A self-guided look at an antibody Fv on a Bola-like protein

The target is a Bola-like protein from Stramenopiles, and the sequence shown may be only one domain of it. The binder is an antibody Fv, with a heavy chain (HC) and a light chain (LC). All the structures here are computer models, and every outcome is computed at the modelled interface, not measured in a laboratory.

Target sequence: MNKLLSDALEADYVMVRDVSGGCGSMYQVLVVSSKFQGVPLVKQHRMVKDALKAEIADMHGLTVRTMTPEKFEAAKAAQGGQ

Starting design: VH: EVQLQQSGAELVRPGALVKLSCKASGFTFTDYTSHWVKQRPEQGLELIGWISLFRGKIIYDPKFQDKASITADTSSNTAYLQLSSLTSEDTAVYYCARGKSDDKLYWGQGTTLTVSS VL: DIKMTQSPSSMSASLGESVTITCKASRDIFKFLSWYQQKPWKSPKTLIYYADDLMDGVPSRFSGSGSGQDYSLTISSLESDDTATYYCLQNNKNPHTFGSGTKLELK

Residues are numbered sequentially along each chain as shown. The target site combines helix residues, including Leu4, Asp7, Ala8, Leu9, Ser34, Lys35, Lys43, Arg46, Met47 and Asp50, with a loop at Gln37, Gly38 and Val39. It therefore offers greasy patches beside both positive and negative charges. In the starting model, LC Phe30 and Phe32 cover the greasy part, LC Tyr50, Asp52 and Asp53 face Lys43 and Arg46, and LC Lys31 pairs with Asp50. The heavy chain reaches Ser34, Gln37 and Gly38 through Phe54, Arg55 and Lys100. This design is the first "current lead"; a variant replaces it only if it is predicted to do better.

What happens when HC Arg55 (CDR-H2) to Gly, HC Asp103 (CDR-H3) to Ala and LC Asp53 (CDR-L2) to Asn are combined?

Prediction: The variant comes out behind, and the current lead stays. In the lead, Arg55 contacts and hydrogen-bonds target Ser34, Asp103 only grazes Lys43, and LC Asp53 forms salt bridges with Lys43 and Arg46. The model places none of the three new residues reliably. Losing the negative charge at LC 53 may contribute, but the replacements are not separated.

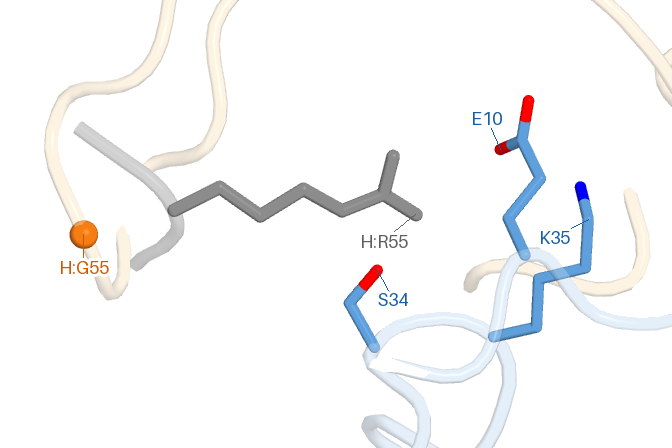
HC Arg55 to Gly near target Glu10, Ser34 and Lys35, with the old side chain gray, the new one orange and the target blue. Each close-up shows one of several predicted models, with close polar atoms joined by dashes; the description keeps to bonds found in a majority of the models.

What if HC Arg55 becomes Lys, keeping its positive charge, while LC Asp53 becomes Pro?

Prediction: Predicted affinity decreases by a large margin, so neither replacement is kept. Arg55's contact with target Ser34 and Asp53's salt bridges with Lys43 and Arg46 give way to residues without a trustworthy placement. Pro is uncharged and cannot form those salt bridges, a likely part of the loss, though Lys55 may share in it.

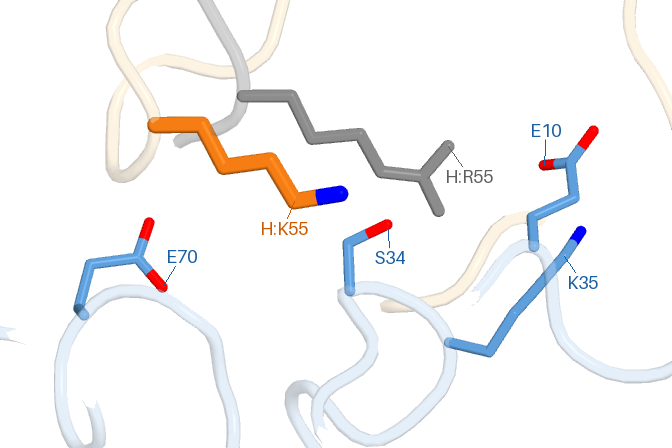
HC Arg55 to Lys near target Glu10, Ser34, Lys35 and Glu70.

How does the current lead respond to HC Arg55 to Leu, HC Ser101 to Thr and HC Asp103 to Gly?

Prediction: The trio is predicted to be neutral, and the lead is unchanged. Leu55 still touches target Ser34 but loses the hydrogen bond. Thr101, where Ser had only a faint contact with Gln37, now hydrogen-bonds the backbone of Lys35 and Gln37. Gly103 makes no lasting contact, while neighbouring HC Asp102 gains a salt bridge with Lys43. The gains may simply offset the losses.

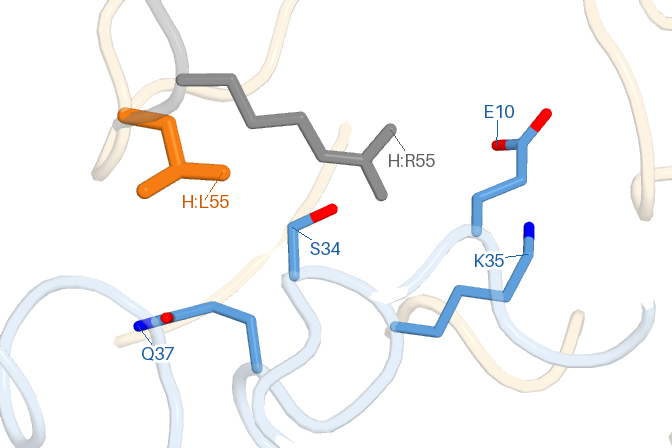
HC Arg55 to Leu near target Glu10, Ser34, Lys35 and Gln37.

What do three replacements at aromatic positions do: HC Phe54 (CDR-H2) to Tyr, LC Phe30 (CDR-L1) to Tyr and LC Tyr50 (CDR-L2) to Arg?

Prediction: Together they are predicted to be strongly deleterious, and the lead holds. Phe54 had rested against target Gln37, and Phe30 against Leu4, Asp7 and Ala8. Tyr50 had touched Lys43, Arg46 and Met47 and hydrogen-bonded Asp50. None of the new side chains has a dependable position. Arg50 would bring positive charge towards Lys43 and Arg46, which plausibly hurts, but no single replacement can be blamed.

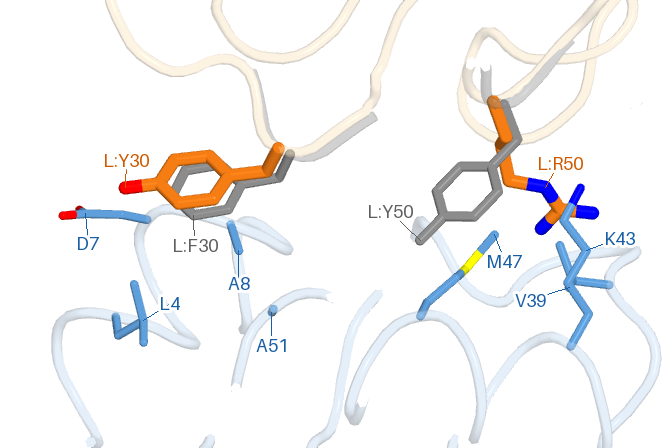
LC Tyr50 to Arg and LC Phe30 to Tyr, with the variant laid onto the earlier design's pose, near target Leu4, Asp7, Ala8, Val39, Lys43, Met47 and Ala51.

What is the effect of LC Asp52 (CDR-L2) to Leu, with LC Asn92 to Gln and LC Lys93 to Arg in CDR-L3?

Prediction: The variant comes out ahead, and all three replacements carry forward. Leu52 gives up a salt bridge with target Arg46. Gln92, however, hydrogen-bonds the backbone of both Asp7 and Ala8, where Asn reached only Ala8, and its own backbone bonds Lys35. Arg93 keeps Lys93's hydrogen bond to the backbone of Asp7 and adds salt bridges with Asp7 and Glu10. LC Arg27 also pairs with Asp7. More opposite-charge pairing probably helps, although the three replacements are untested alone.

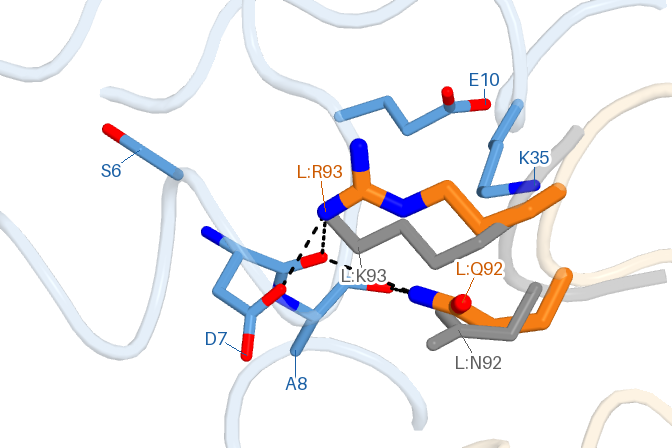
LC Asn92 to Gln and LC Lys93 to Arg near target Ser6, Asp7, Ala8, Glu10 and Lys35.

Starting from this new lead, what do LC Leu52 to Glu and LC Asn91 (CDR-L3) to Met do?

Prediction: Predicted affinity decreases, and the lead keeps Leu52 and Asn91. Glu52 restores a negative charge but makes only a marginal contact with target Arg46, not the salt bridge Asp once had. Met91 keeps the backbone hydrogen bond to Lys35. These contacts do not explain the drop.

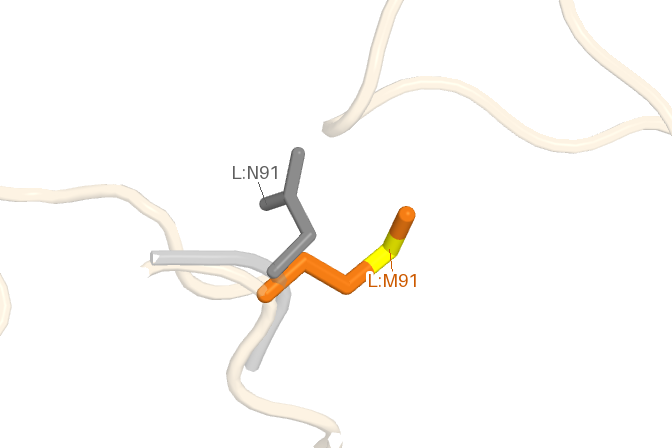
LC Asn91 to Met, with no target residue close enough to be drawn.

And if LC Asn91 to Met is paired with HC Asp31 (CDR-H1) to Leu instead?

Prediction: This pair falls far behind the lead and is dropped. Yet the backbone hydrogen bonds survive at both positions, from HC 31 to target Gln37 and from LC 91 to Lys35, and HC Arg55 even gains a hydrogen bond to Ser34. The listed contacts give no reason for so large a loss.

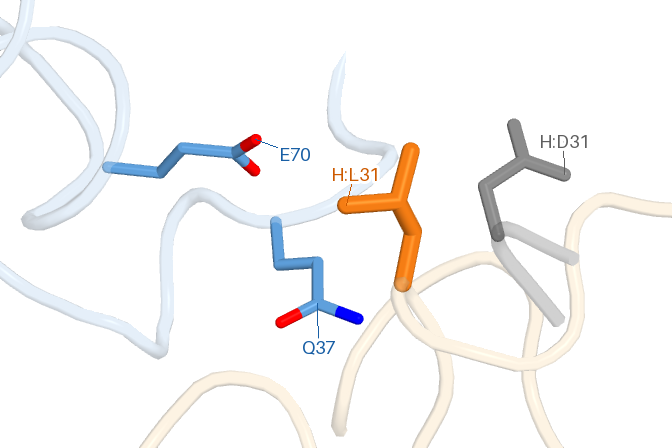
HC Asp31 to Leu near target Gln37 and Glu70.

Does a larger aromatic suit LC position 50, with Tyr50 to Trp, when LC Arg93 also becomes Ile?

Prediction: The combination is predicted to be highly deleterious, leaving the lead in place. Tyr50 touches target Lys43 and Met47 and hydrogen-bonds Asp50, while Arg93 pairs with Asp7 and Glu10. Neither replacement is placed with confidence. Ile has no charge to offer those acids, a probable cost, but Trp50 may be equally responsible.

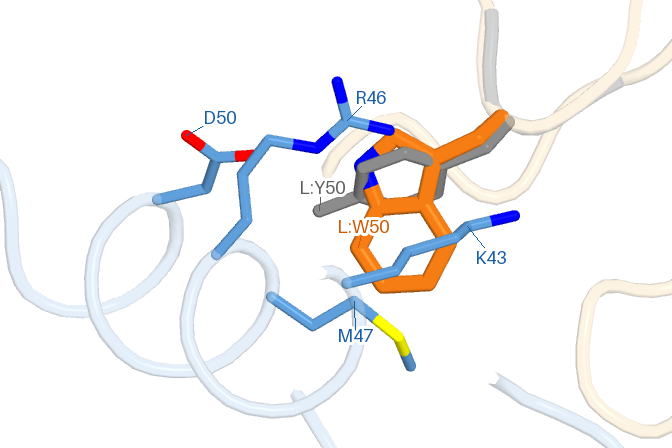
LC Tyr50 to Trp, with the variant laid onto the earlier design's pose, near target Lys43, Arg46, Met47 and Asp50.

What follows from HC Asp31 to Gln, HC Phe54 to Tyr and LC Tyr50 to Ile?

Prediction: The variant lands far behind, and nothing is carried forward. Before the change, HC 31 bonds target Gln37 through its backbone, Phe54 lies against Gln37 and Glu70, and Tyr50 serves Lys43, Met47 and Asp50. Afterwards the model is unsure where any of the three goes. Ile lacks the polar group behind Tyr50's hydrogen bond, which may account for part of the loss.

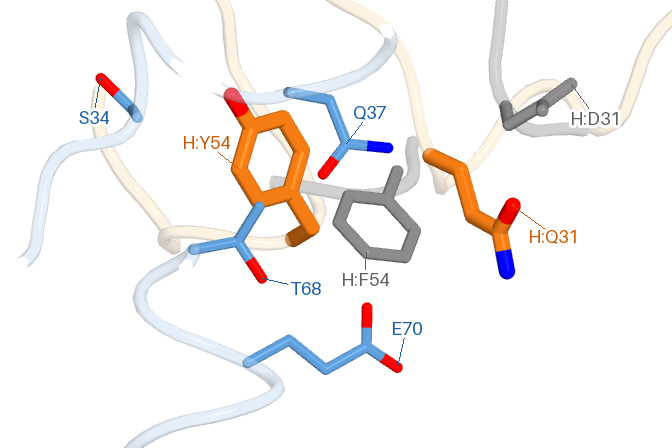
HC Phe54 to Tyr and HC Asp31 to Gln near target Ser34, Gln37, Thr68 and Glu70.

HC Asp31 to Leu and LC Asn91 to Met appear together again, now with HC Tyr32 (CDR-H1) to Ser. What changes?

Prediction: Predicted affinity increases, and all three replacements join the lead. The earlier pair without Ser32 did far worse, so in that background the gain traces to Tyr32 to Ser. Leu31 loses its backbone bond to target Gln37, and Ser32 only skims that residue. Elsewhere, HC Phe54 reaches Thr68 and HC Ser101 meets Gly38, while LC Phe30 loses its contact with Asp7. The smaller Ser may give neighbouring residues more room.

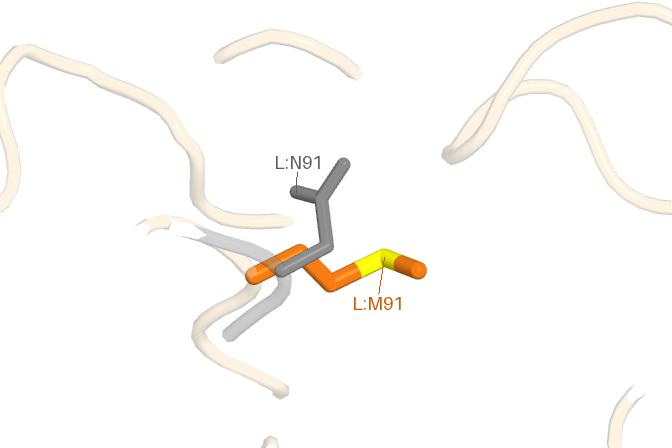
LC Asn91 to Met, with no target residue close enough to be drawn.

In CDR-L1, how do LC Lys31 to His and LC Phe32 to Asp fare together?

Prediction: They come out far behind, so Lys31 and Phe32 remain. Lys31 forms a salt bridge with target Asp50, and Phe32 lies against Leu9, Lys35 and Met47. Neither new residue settles into a reliable position. A charged Asp is probably a poor match for greasy Leu9 and Met47, though the His replacement is not ruled out as a cause.

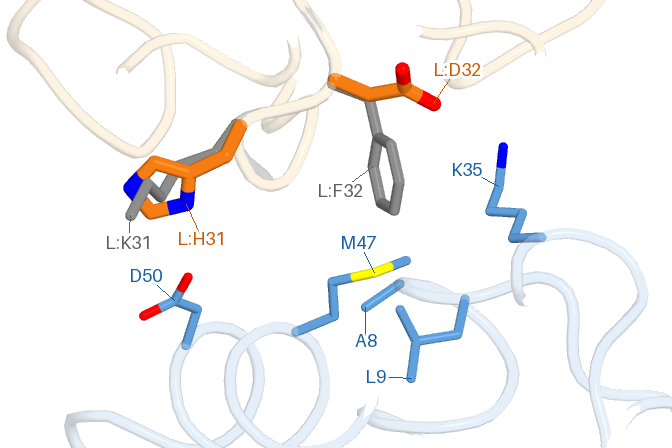
LC Phe32 to Asp and LC Lys31 to His, with the variant laid onto the earlier design's pose, near target Ala8, Leu9, Lys35, Met47 and Asp50.

How much depends on the hydroxyl of LC Tyr50, if it becomes Phe while HC Asp103 becomes Glu?

Prediction: Predicted affinity decreases sharply, and the lead stands. Tyr50 hydrogen-bonds target Asp50 and touches Lys43 and Met47; Asp103 has only a slight contact with Lys43. Both new residues are modelled without confidence. Phe cannot make Tyr's side-chain hydrogen bond, a likely contributor, but Glu103 was changed at the same time.

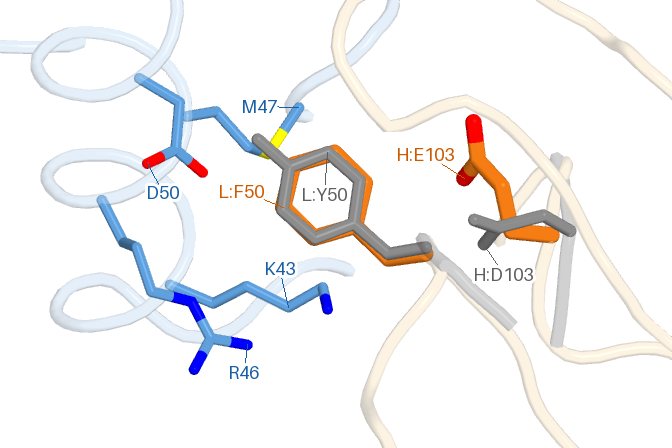
LC Tyr50 to Phe and HC Asp103 to Glu near target Lys43, Arg46, Met47 and Asp50.

What do HC Phe54 to His and LC Asn94 (CDR-L3) to Ser bring?

Prediction: The pair is predicted to be beneficial, and both replacements enter the lead. Phe54 had touched target Gln37, Thr68 and Glu70. His54 instead hydrogen-bonds the backbone of Ser34 and contacts Ser34 and Gln37. LC 94 has no lasting target contact before or after. A ring that is also polar may suit this polar patch, though Ser94's share is unknown.

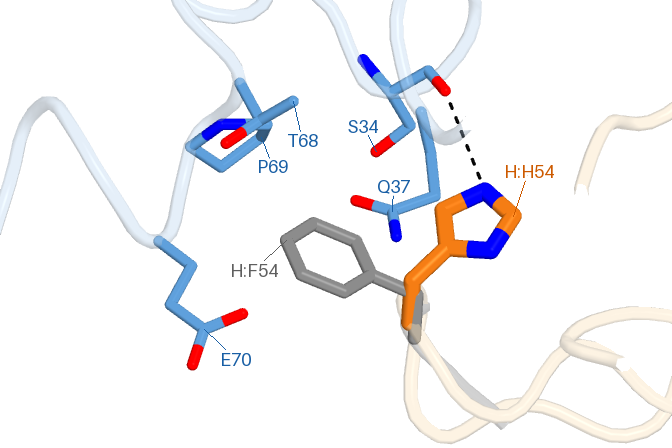
HC Phe54 to His near target Ser34, Gln37, Thr68, Pro69 and Glu70.

What if HC Asp102 (CDR-H3) becomes Ile, LC Phe32 becomes Arg and LC Tyr50 becomes Phe?

Prediction: This variant is far behind the lead and is not kept. Asp102 only brushes target Lys35, but Phe32 covers Leu9, Lys35 and Met47, and Tyr50 contacts Lys43, Arg46 and Met47 and bonds Asp50. All three replacements lack a clear placement. Arg32 would put positive charge near Lys35, a plausible penalty among several.

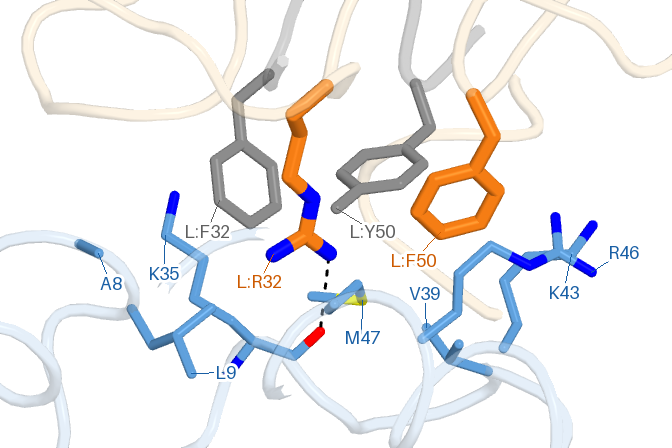
LC Tyr50 to Phe and LC Phe32 to Arg near target Ala8, Leu9, Lys35, Val39, Lys43, Arg46 and Met47.

Can LC Phe32 become Tyr, a close relative, alongside LC Arg27 (CDR-L1) to Tyr?

Prediction: The two are predicted to be severely deleterious together, and the lead is retained. Tyr27 loses Arg27's salt bridge with target Asp7. Tyr32 still meets Lys35 and Met47 but no longer Leu9. LC Phe30 also loses Leu4, LC Tyr50 loses Arg46, and LC Met91 loses its backbone bond to Lys35; HC Arg55 gains a salt bridge with Glu10. Removing the charge at LC 27 probably matters, but the losses are widespread.

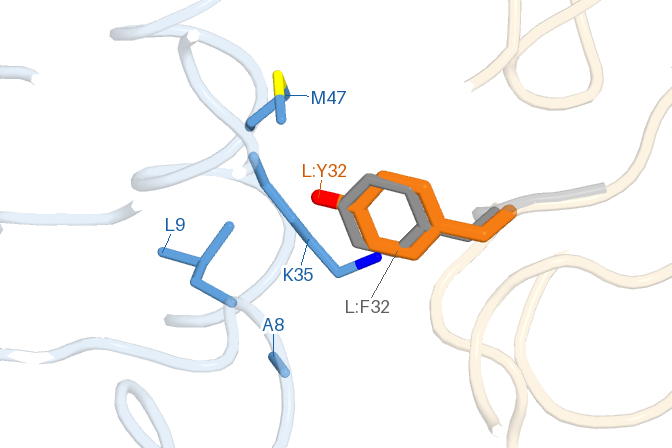
LC Phe32 to Tyr near target Ala8, Leu9, Lys35 and Met47.

How does the lead take HC Arg55 to Pro, LC Phe30 to Leu and LC Arg93 to Leu?

Prediction: Badly: predicted affinity falls a long way, and all three are rejected. Arg55 touches target Ser34 but sits near the like-charged Lys35. Phe30 covers Leu4, Ala8 and Ala51, and Arg93 pairs with Asp7 and Glu10. The replacements have no well-defined positions. Leu93 cannot form salt bridges, which likely costs something, but the three effects remain entangled.

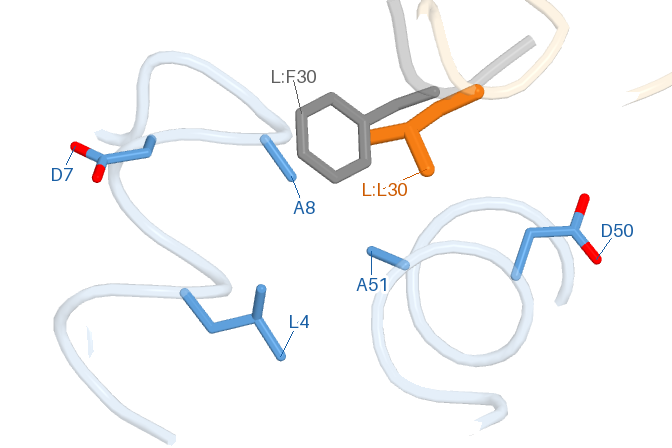
LC Phe30 to Leu near target Leu4, Asp7, Ala8, Asp50 and Ala51.

LC Phe30 to Leu returns, now with LC Tyr49 (framework) to Arg. What is the result?

Prediction: Again the variant comes out far behind, and the lead does not change. Phe30 contacts target Leu4, Ala8 and Ala51, whereas Tyr49 has just a glancing contact with Lys43. Neither new side chain is confidently located. Leu30 is greasy but smaller and not aromatic, so it may cover the patch less well; Arg49, near a like-charged Lys43, could also be to blame.

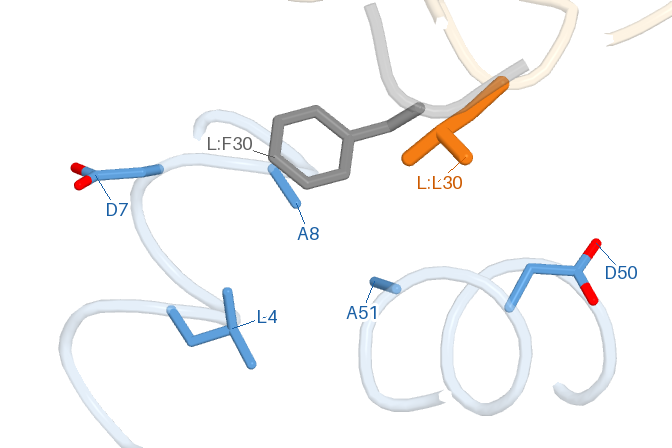
LC Phe30 to Leu near target Leu4, Asp7, Ala8, Asp50 and Ala51.

What happens when HC Ser32 goes back to Tyr, with HC Thr33 (CDR-H1) to Gly and LC Arg93 to Gly?

Prediction: The variant is predicted to be far worse, and the lead keeps Ser32, Thr33 and Arg93. Gly93 loses the salt bridges with target Asp7 and Glu10 and only just meets Glu10. Tyr32 and Gly33 make no stable contact. HC His54 loses its bond to the backbone of Ser34 and its contact with Gln37, gaining only Pro69, and HC Arg55 lets go of Ser34. Gly has no side chain to pair with the acids, a probable part of the loss.

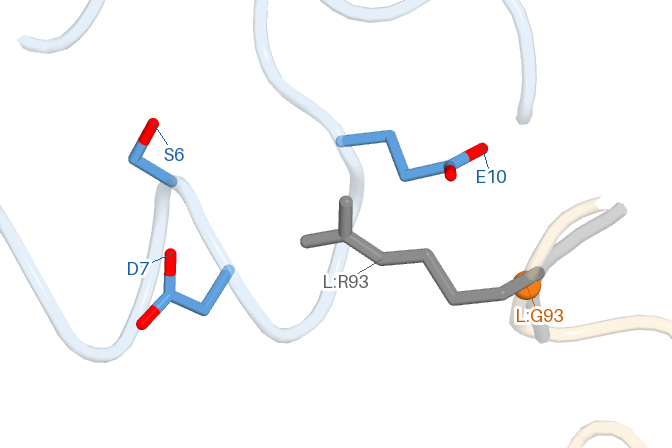
LC Arg93 to Gly near target Ser6, Asp7 and Glu10.

The overall best design is therefore the lead that entered this comparison. It carries HC Asp31 to Leu, Tyr32 to Ser and Phe54 to His, with LC Asp52 to Leu, Asn91 to Met, Asn92 to Gln, Lys93 to Arg and Asn94 to Ser. It is predicted to be far better than the starting design, and its interface is modelled with confidence. Whether it binds in reality is unknown.

Final design: VH: EVQLQQSGAELVRPGALVKLSCKASGFTFTLSTSHWVKQRPEQGLELIGWISLHRGKIIYDPKFQDKASITADTSSNTAYLQLSSLTSEDTAVYYCARGKSDDKLYWGQGTTLTVSS VL: DIKMTQSPSSMSASLGESVTITCKASRDIFKFLSWYQQKPWKSPKTLIYYALDLMDGVPSRFSGSGSGQDYSLTISSLESDDTATYYCLQMQRSPHTFGSGTKLELK

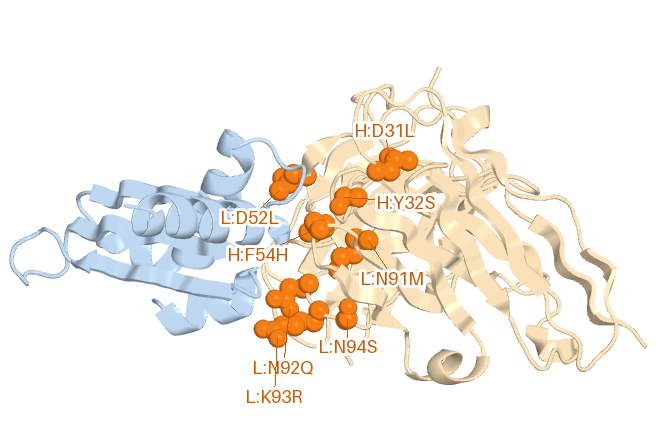
The whole final complex, with the target pale blue, the binder pale orange and the side chains that differ from the start shown as orange spheres.

What does this target want from a binder? The predictions favor a light chain that does most of the work. At LC 30 and 32 they favor Phe against the greasy surface around Leu4, Ala8, Leu9 and Met47; every replacement tried there, even Tyr, belongs to a far worse variant. At LC 50 they favor Tyr, which combines an aromatic ring with a hydrogen bond to Asp50; Arg, Trp, Ile and Phe all appear in far worse variants.

Charge should oppose charge. Arg at LC 93 and 27 suits Asp7 and Glu10, Lys at LC 31 suits Asp50, and Asp at LC 53 suits Lys43 and Arg46. Gln at LC 92 adds polar bonds to the target backbone. LC 52 tolerates Leu within the best design, so not every salt bridge is essential.

On the heavy chain, His at position 54 and small Ser at position 32 are favored, the latter with the clearest support. Position 55 is less settled: Gly, Lys and Pro sit in losing variants, but Leu sits in a neutral one. The predictions advise against uncharged residues at LC 93, charged ones at LC 32, and Tyr at HC 54. Because nearly all these replacements were tested in company, each lesson is a lead to test singly, not a settled rule.